# A minibinder against a regulator of ribonuclease activity B domain-containing protein

The surface covered by this 75-residue minibinder is mostly helical: one face of a long helix, a neighbouring shorter helix and the flanking loops. It belongs to the target, a regulator of ribonuclease activity B domain-containing protein.

Target sequence: MILERFLRRRRAEPVPALVDDGTLVVVGSCFDPARADSAVVARMRAAGVAVEAGPFVMRHLVTLPDHDAVAEATRILAADGWAVTVVAADERPLRVRIARQQVLTGLEPARERTRMAGLAQRLGGDAEGYEVLARA

Starting design: DDDERAMEEFLERIFRAFDRFLRRDRRDRRGRLEDAERVFELLDEFERRFGRRNPRFVRAVLQVITADVLDLLAQ

Folding the sequences together gives this model.
Amino acid sequence: MILERFLRRRRAEPVPALVDDGTLVVVGSCFDPARADSAVVARMRAAGVAVEAGPFVMRHLVTLPDHDAVAEATRILAADGWAVTVVAADERPLRVRIARQQVLTGLEPARERTRMAGLAQRLGGDAEGYEVLARA
Amino acid sequence: DDDERAMEEFLERIFRAFDRFLRRDRRDRRGRLEDAERVFELLDEFERRFGRRNPRFVRAVLQVITADVLDLLAQ
Repeated sequence: MILERFLRRRRAEPVPALVDDGTLVVVGSCFDPARADSAVVARMRAAGVAVEAGPFVMRHLVTLPDHDAVAEATRILAADGWAVTVVAADERPLRVRIARQQVLTGLEPARERTRMAGLAQRLGGDAEGYEVLARA
Repeated sequence: DDDERAMEEFLERIFRAFDRFLRRDRRDRRGRLEDAERVFELLDEFERRFGRRNPRFVRAVLQVITADVLDLLAQ
């Protein structure tokens, strides 16, 4: 009885995550601030993507003013499992990919896009949009 | 800071109203329009309260949510 609490948490199997490692394909995108996330999902569905079956990677594209902002974004986002990668470092602002496994149903795309907008504003950048990635 | 926390709390009110709109039976056209109107009222209040000090963030929130609500109403 005393050890039940500890035994329950100890052997949580790692669930293989879908990660943005260059093997995934883009199945949807939104870079138009006036385009509805619901319209992006509807287009994916029409193209035969099993949107409800998941999982997908959402890859947000954000610009940040400098490497200090990138480091801060990385620290903030790491707690929630986001991977941050600088795409083009030879121009300012820096282009950054922020990617994590996500569900696409309900409010999730809108919540995440507004969260990215808030992060970008705090760090002096801009949230440009996202791509949705799936297994090939 | 206190302003950022207030914005986050207000944003949660907006998303709760948006969730209510999403859960409304599509056949209840009057109810869907009423729920959408509530979302737009909250967005307008959000802009009035936070838009001067946070113009880019507030615009982004308005654009994202307005686009979704209008698209879903048209479906």

The binder presented its first and third helices to this surface, and each mutation was made on the best design so far. All structures and binding changes here came from a predictive model, and none was measured.

## Design 1: F15V

Valine replaced F15, a residue on binder helix 1 that lay against target L107, A110 and R111. The design was far less likely to bind, by the model, and was dropped. It could not be placed reliably on the target, probably because valine is too short to span the patch the ring had covered.

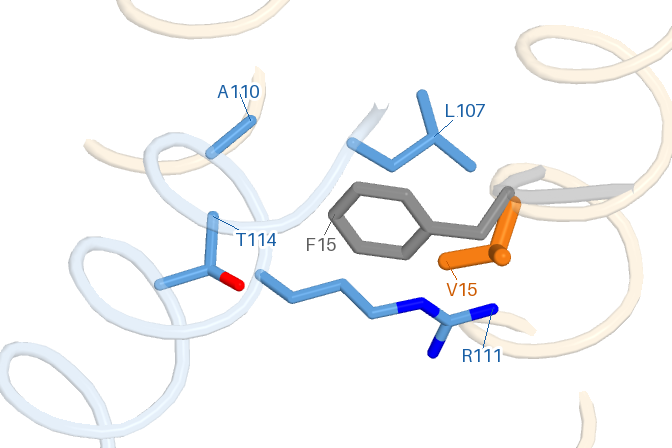
F15V laid onto the earlier pose, with the old side chain in gray, the new one in orange and target L107, A110, R111 and T114 in blue. Dashes in these pictures mark polar contacts in a single prediction; the description keeps to bonds found in a majority of the models.

## Design 2: F18I

One turn along, binder F18 rested on target L107 and was changed to isoleucine. This was expected to reduce affinity sharply, so F18 stayed. The model found no convincing arrangement of the complex, which suggests that hydrophobicity alone was not enough here.

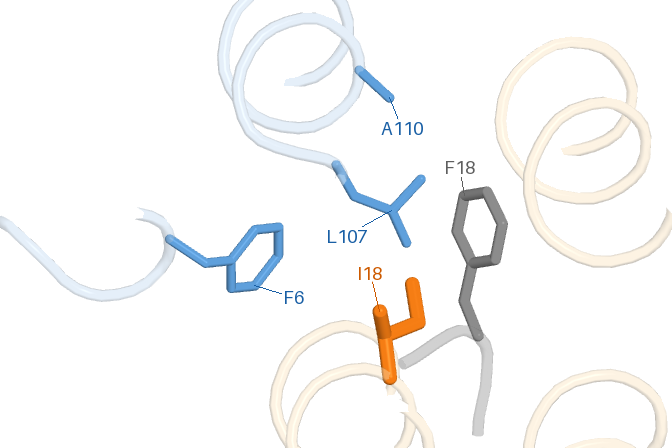
F18I with target F6, L107 and A110.

## Design 3: F15I

Isoleucine was next tried in place of binder F15, over target L107, A110 and R111. The result was expected to be a much weaker binder and was discarded. Its position on the target was uncertain. One carbon more than valine apparently could not replace a broad ring, and both β-branched residues may also have suited the helix less well.

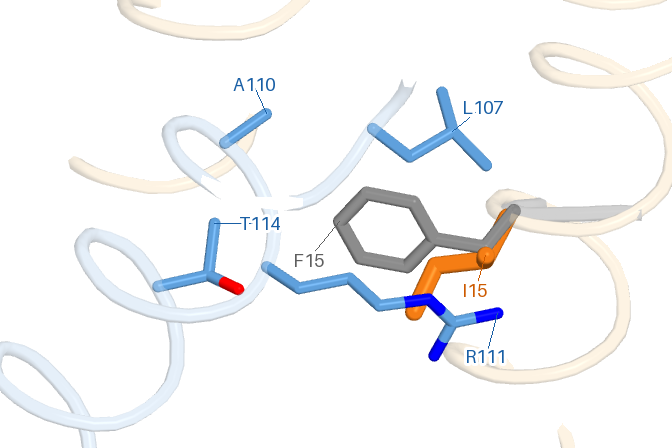
F15I superimposed on the earlier pose, with target L107, A110, R111 and T114.

## Design 4: F57V

On binder helix 3, F57 covered target A117 and G118 and made a backbone hydrogen bond to Q121. With valine there, the design was less likely to bind, by the model, and was not kept. No dependable pose emerged. Alanine and glycine leave a shallow area on a helix, and a large ring can probably reach into it where valine cannot.

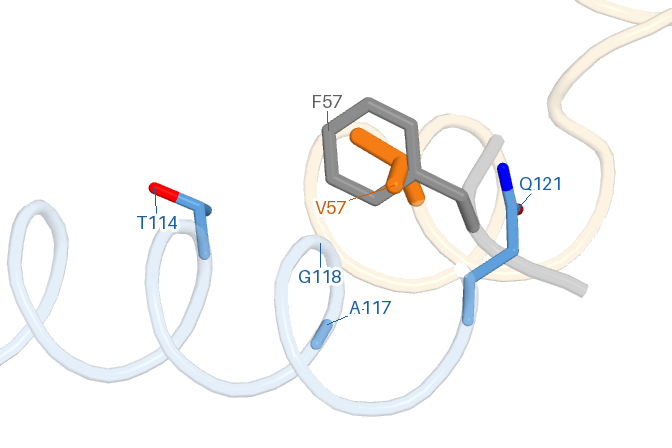
F57V with target T114, A117, G118 and Q121.

## Design 5: F18P

Proline took the place of binder F18, beside target L107. The model made binding far less likely, and the starting design stood. There was no trustworthy interface to inspect, but proline removes both the ring and a backbone hydrogen bond donor, so it may have distorted helix 1 as well as losing the contact.

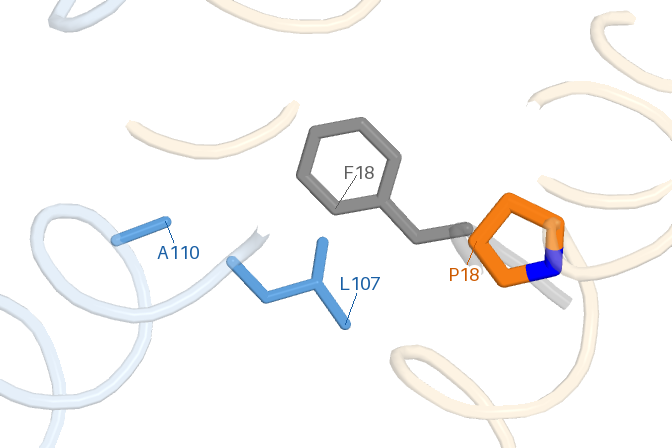
F18P laid onto the earlier pose, with target L107 and A110.

## Design 6: D19Y

Binder D19, another helix 1 residue touching target L107, became tyrosine. A large loss of affinity was expected, and the mutation was set aside. The binder had no well-defined placement. The ring may have crowded its neighbours, or the aspartate's charge may have mattered to this arginine-rich part of the binder.

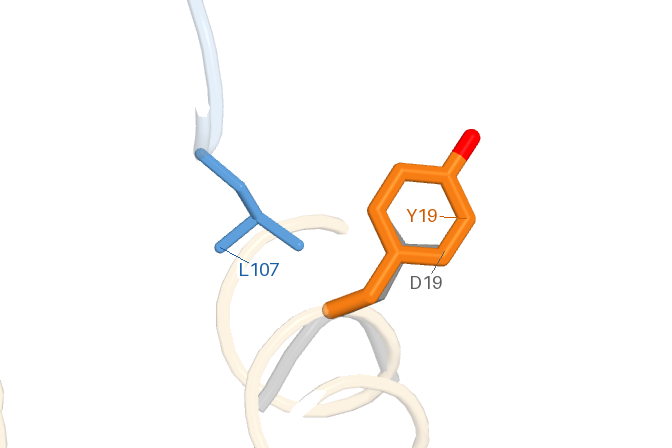
D19Y superimposed on the earlier pose, with target L107.

## Design 7: F18V

Valine was substituted for binder F18 at its contact with target L107. This design was expected to be a far weaker binder and was dropped. Again the pose was unresolved. With isoleucine, proline and valine all faring badly, the simplest reading was that this position needed the size and shape of the ring.

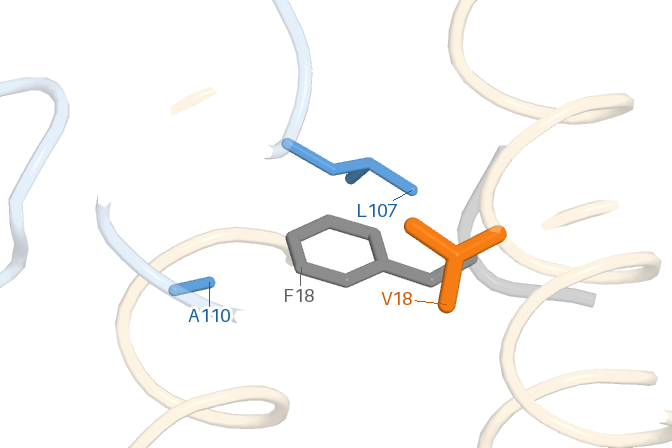
F18V with target L107 and A110.

## Design 8: D19L

Leucine replaced binder D19, next to target L107. By the model, the design was much less likely to bind, so D19 was retained. No reliable complex was predicted. Pairing two leucines is chemically reasonable, but this result and the tyrosine result together suggest a preference for a small or acidic residue, which the contacts alone did not explain.

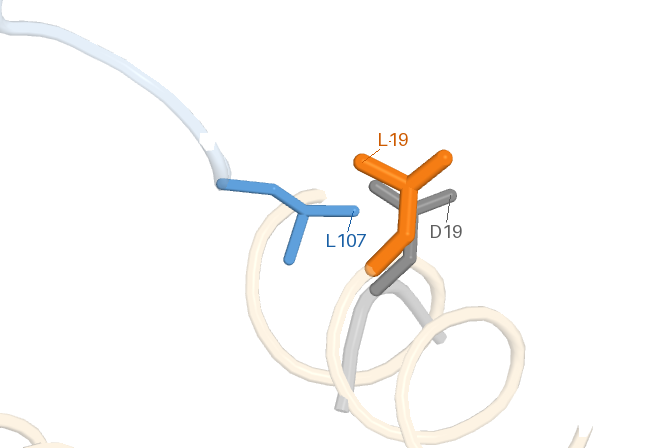
D19L with target L107.

## Design 9: N54A

In the loop before binder helix 3, N54 formed a hydrogen bond with target Q121. Cutting it back to alanine was expected to reduce affinity greatly, and the starting design remained the best so far. The model could not settle on a pose. Losing the bond may have contributed, although asparagine often caps the start of a helix, so the cost may have been to the binder's own shape.

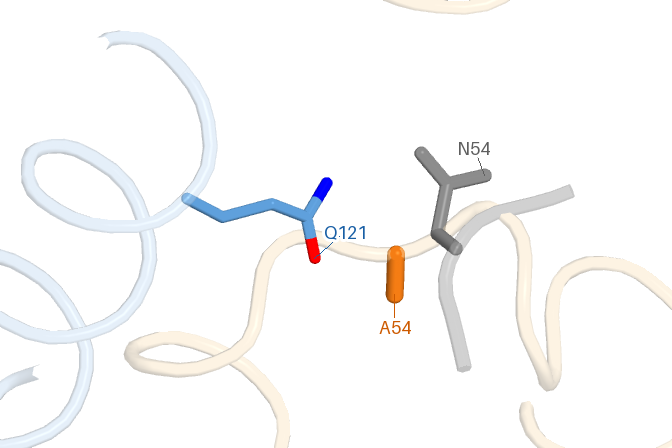
N54A laid onto the earlier pose, with target Q121.

## Design 10: Q63F

Q63, on binder helix 3, only grazed target P33 and was changed to phenylalanine. Expected affinity was about the same, and the mutation was not carried forward. The ring did settle against P33, but this contact at the rim of the site seemed to add little.

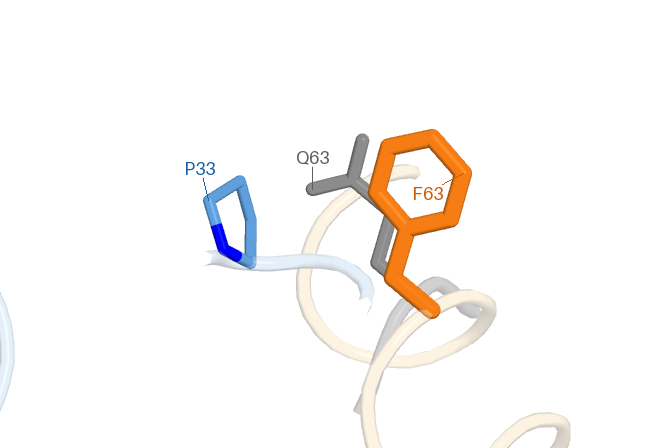
Q63F with target P33.

## Design 11: D71F

Near the end of binder helix 3, D71 touched target A36 and hydrogen-bonded to S38. With phenylalanine in its place, the design was expected to be a much stronger binder and became the best design so far. The ring lay across target A36, S38, A39 and A42. These small side chains form an open, largely nonpolar patch, and covering it probably more than repaid the lost hydrogen bond.

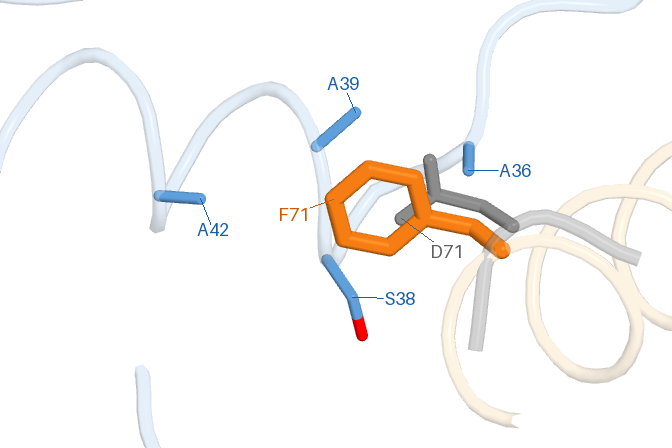
D71F with target A36, S38, A39 and A42.

## Design 12: V64D

With D71F in place, aspartate replaced binder V64, which sat midway along helix 3 against target A110, R113 and T114. The mutation was expected to reduce affinity and was not kept.

D64 formed a salt bridge with target R113 but also came close to the negative charge of D37. Elsewhere, binder L11 and F57 gained contact with target T114 as V61 lost it, and binder N54 gained a hydrogen bond to target Q121 as R56 stopped resting on it. Repulsion and the cost of partly burying a charge probably outweighed the salt bridge.

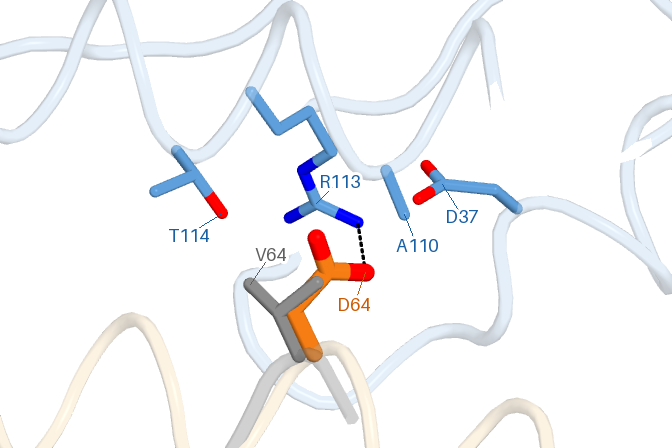
V64D with target D37, A110, R113 and T114.

## Design 13: V64I

The same binder valine, over target A110, R113 and T114, was enlarged to isoleucine. This design was more likely to bind, by the model, and V64I was carried forward alongside D71F. I64 touched target A110 and R113, while T114 lost its contacts with binder positions 61 and 64 and gained one with F57. The extra carbon may have improved the nonpolar fit without bringing a charge near target D37.

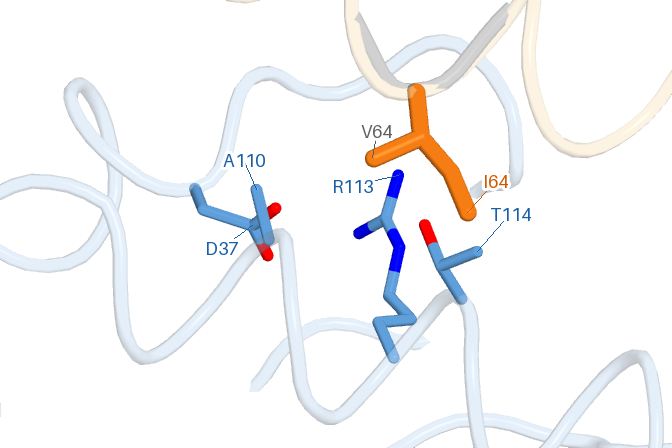
V64I with target D37, A110, R113 and T114.

## Design 14: E4K

Early in binder helix 1, E4 lay against target R122 and formed a salt bridge with it. Reversing the charge with lysine left expected affinity essentially unchanged, and E4 stayed. K4 put a positive charge near R122 at no clear cost, suggesting that this peripheral, probably well-solvated pair contributed little.

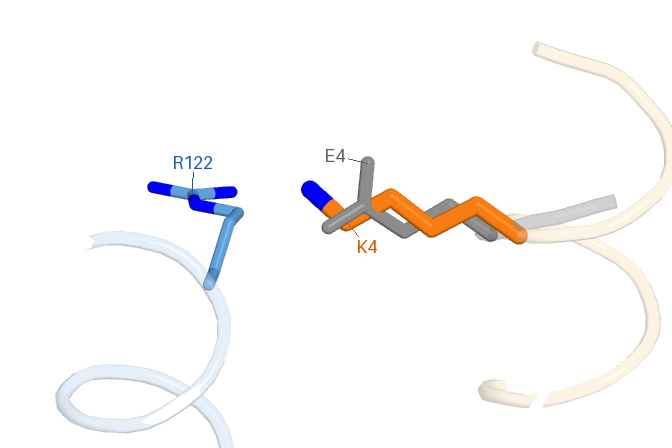
E4K with target R122.

## Design 15: Q63L

Leucine was tried at binder Q63, which still only brushed target P33. The design was about as likely to bind as before, by the model, and was not adopted. L63 also made only glancing contact with P33. As with phenylalanine, a more hydrophobic side chain seemed to offer little here.

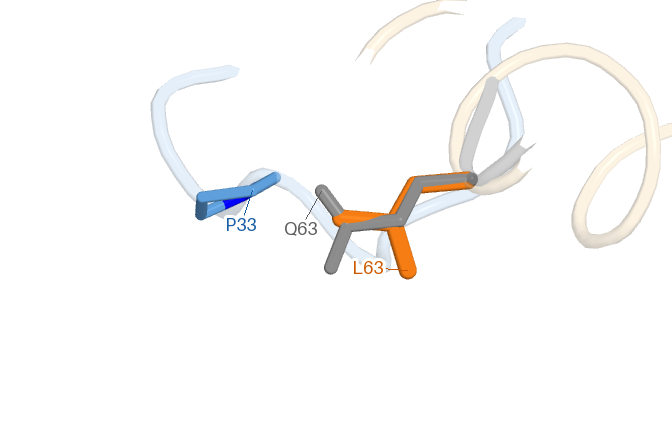
Q63L with target P33.

## Design 16: R20V

R20, on binder helix 1, had no consistent contact with the target and was changed to valine. The result was expected to be neither a stronger nor a weaker binder, so R20 remained. V20 did not engage the target either, which probably explains the tolerance, although neighbouring D19 lost its contact with target L107.

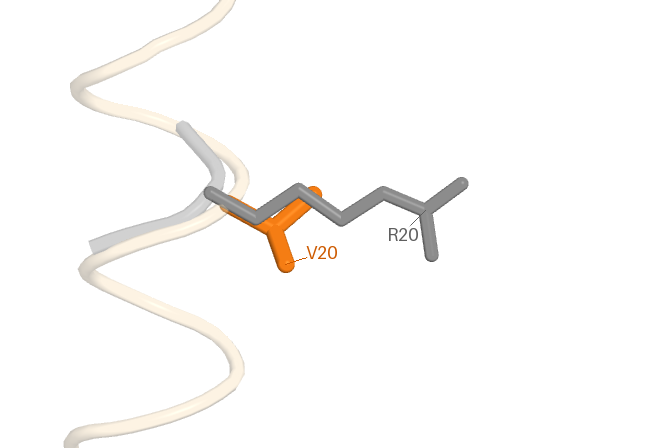
R20V, with no target residue near enough to be drawn.

## Design 17: F57Y

Tyrosine replaced binder F57, which now covered target T114, A117 and G118 and made its backbone hydrogen bond to Q121. Expected affinity hardly moved, and the mutation was not kept.

Y57 preserved all of these except the contact with target T114, which binder V61 and I64 took up. Binder D19 also lost touch with target L107. Set beside the valine result, this suggests that the shallow patch favored an aromatic ring and tolerated an added hydroxyl.

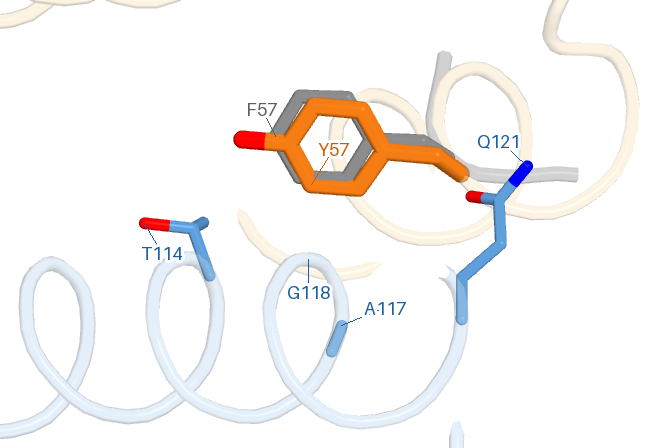
F57Y with target T114, A117, G118 and Q121.

## The final design: D71F and V64I

The best design overall was design 13, carrying D71F and V64I. It was expected to be a far stronger binder than the start, and its interface was predicted with confidence.

Final sequence: DDDERAMEEFLERIFRAFDRFLRRDRRDRRGRLEDAERVFELLDEFERRFGRRNPRFVRAVLQIITADVLFLLAQ

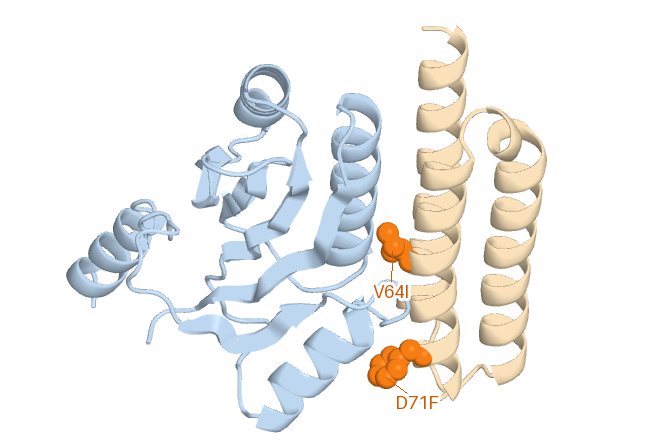
The whole final complex, with the target in pale blue, the binder in pale orange and the changed side chains, I64 and F71, as orange spheres.

## What this target wants from a binder

The predictions favored large nonpolar side chains laid over the target's small residues and around its L107. On binder helix 1, that meant phenylalanine at 15 and 18. On helix 3, it meant phenylalanine or tyrosine at 57 over target A117 and G118, isoleucine at 64 against A110 and R113, and phenylalanine at 71 across the patch from A36 to A42.

The model also favored keeping binder D19 and N54, possibly for structural reasons, since D19's contact could be lost without clear cost and N54's hydrogen bond was absent from the final interface. Binder R56 formed a salt bridge with target D126, and binder D68 hydrogen-bonded to the backbone of target D37 and S38, but neither was tested by mutation. The substitutions tried at binder positions 4, 20 and 63 made little predicted difference.

The changes to avoid in the binder, by these predictions, were swapping the rings at 15, 18 or 57 for smaller aliphatic residues, putting a bulky hydrophobic residue at 19, trimming 54 to alanine, and placing an acid at 64 beside target D37.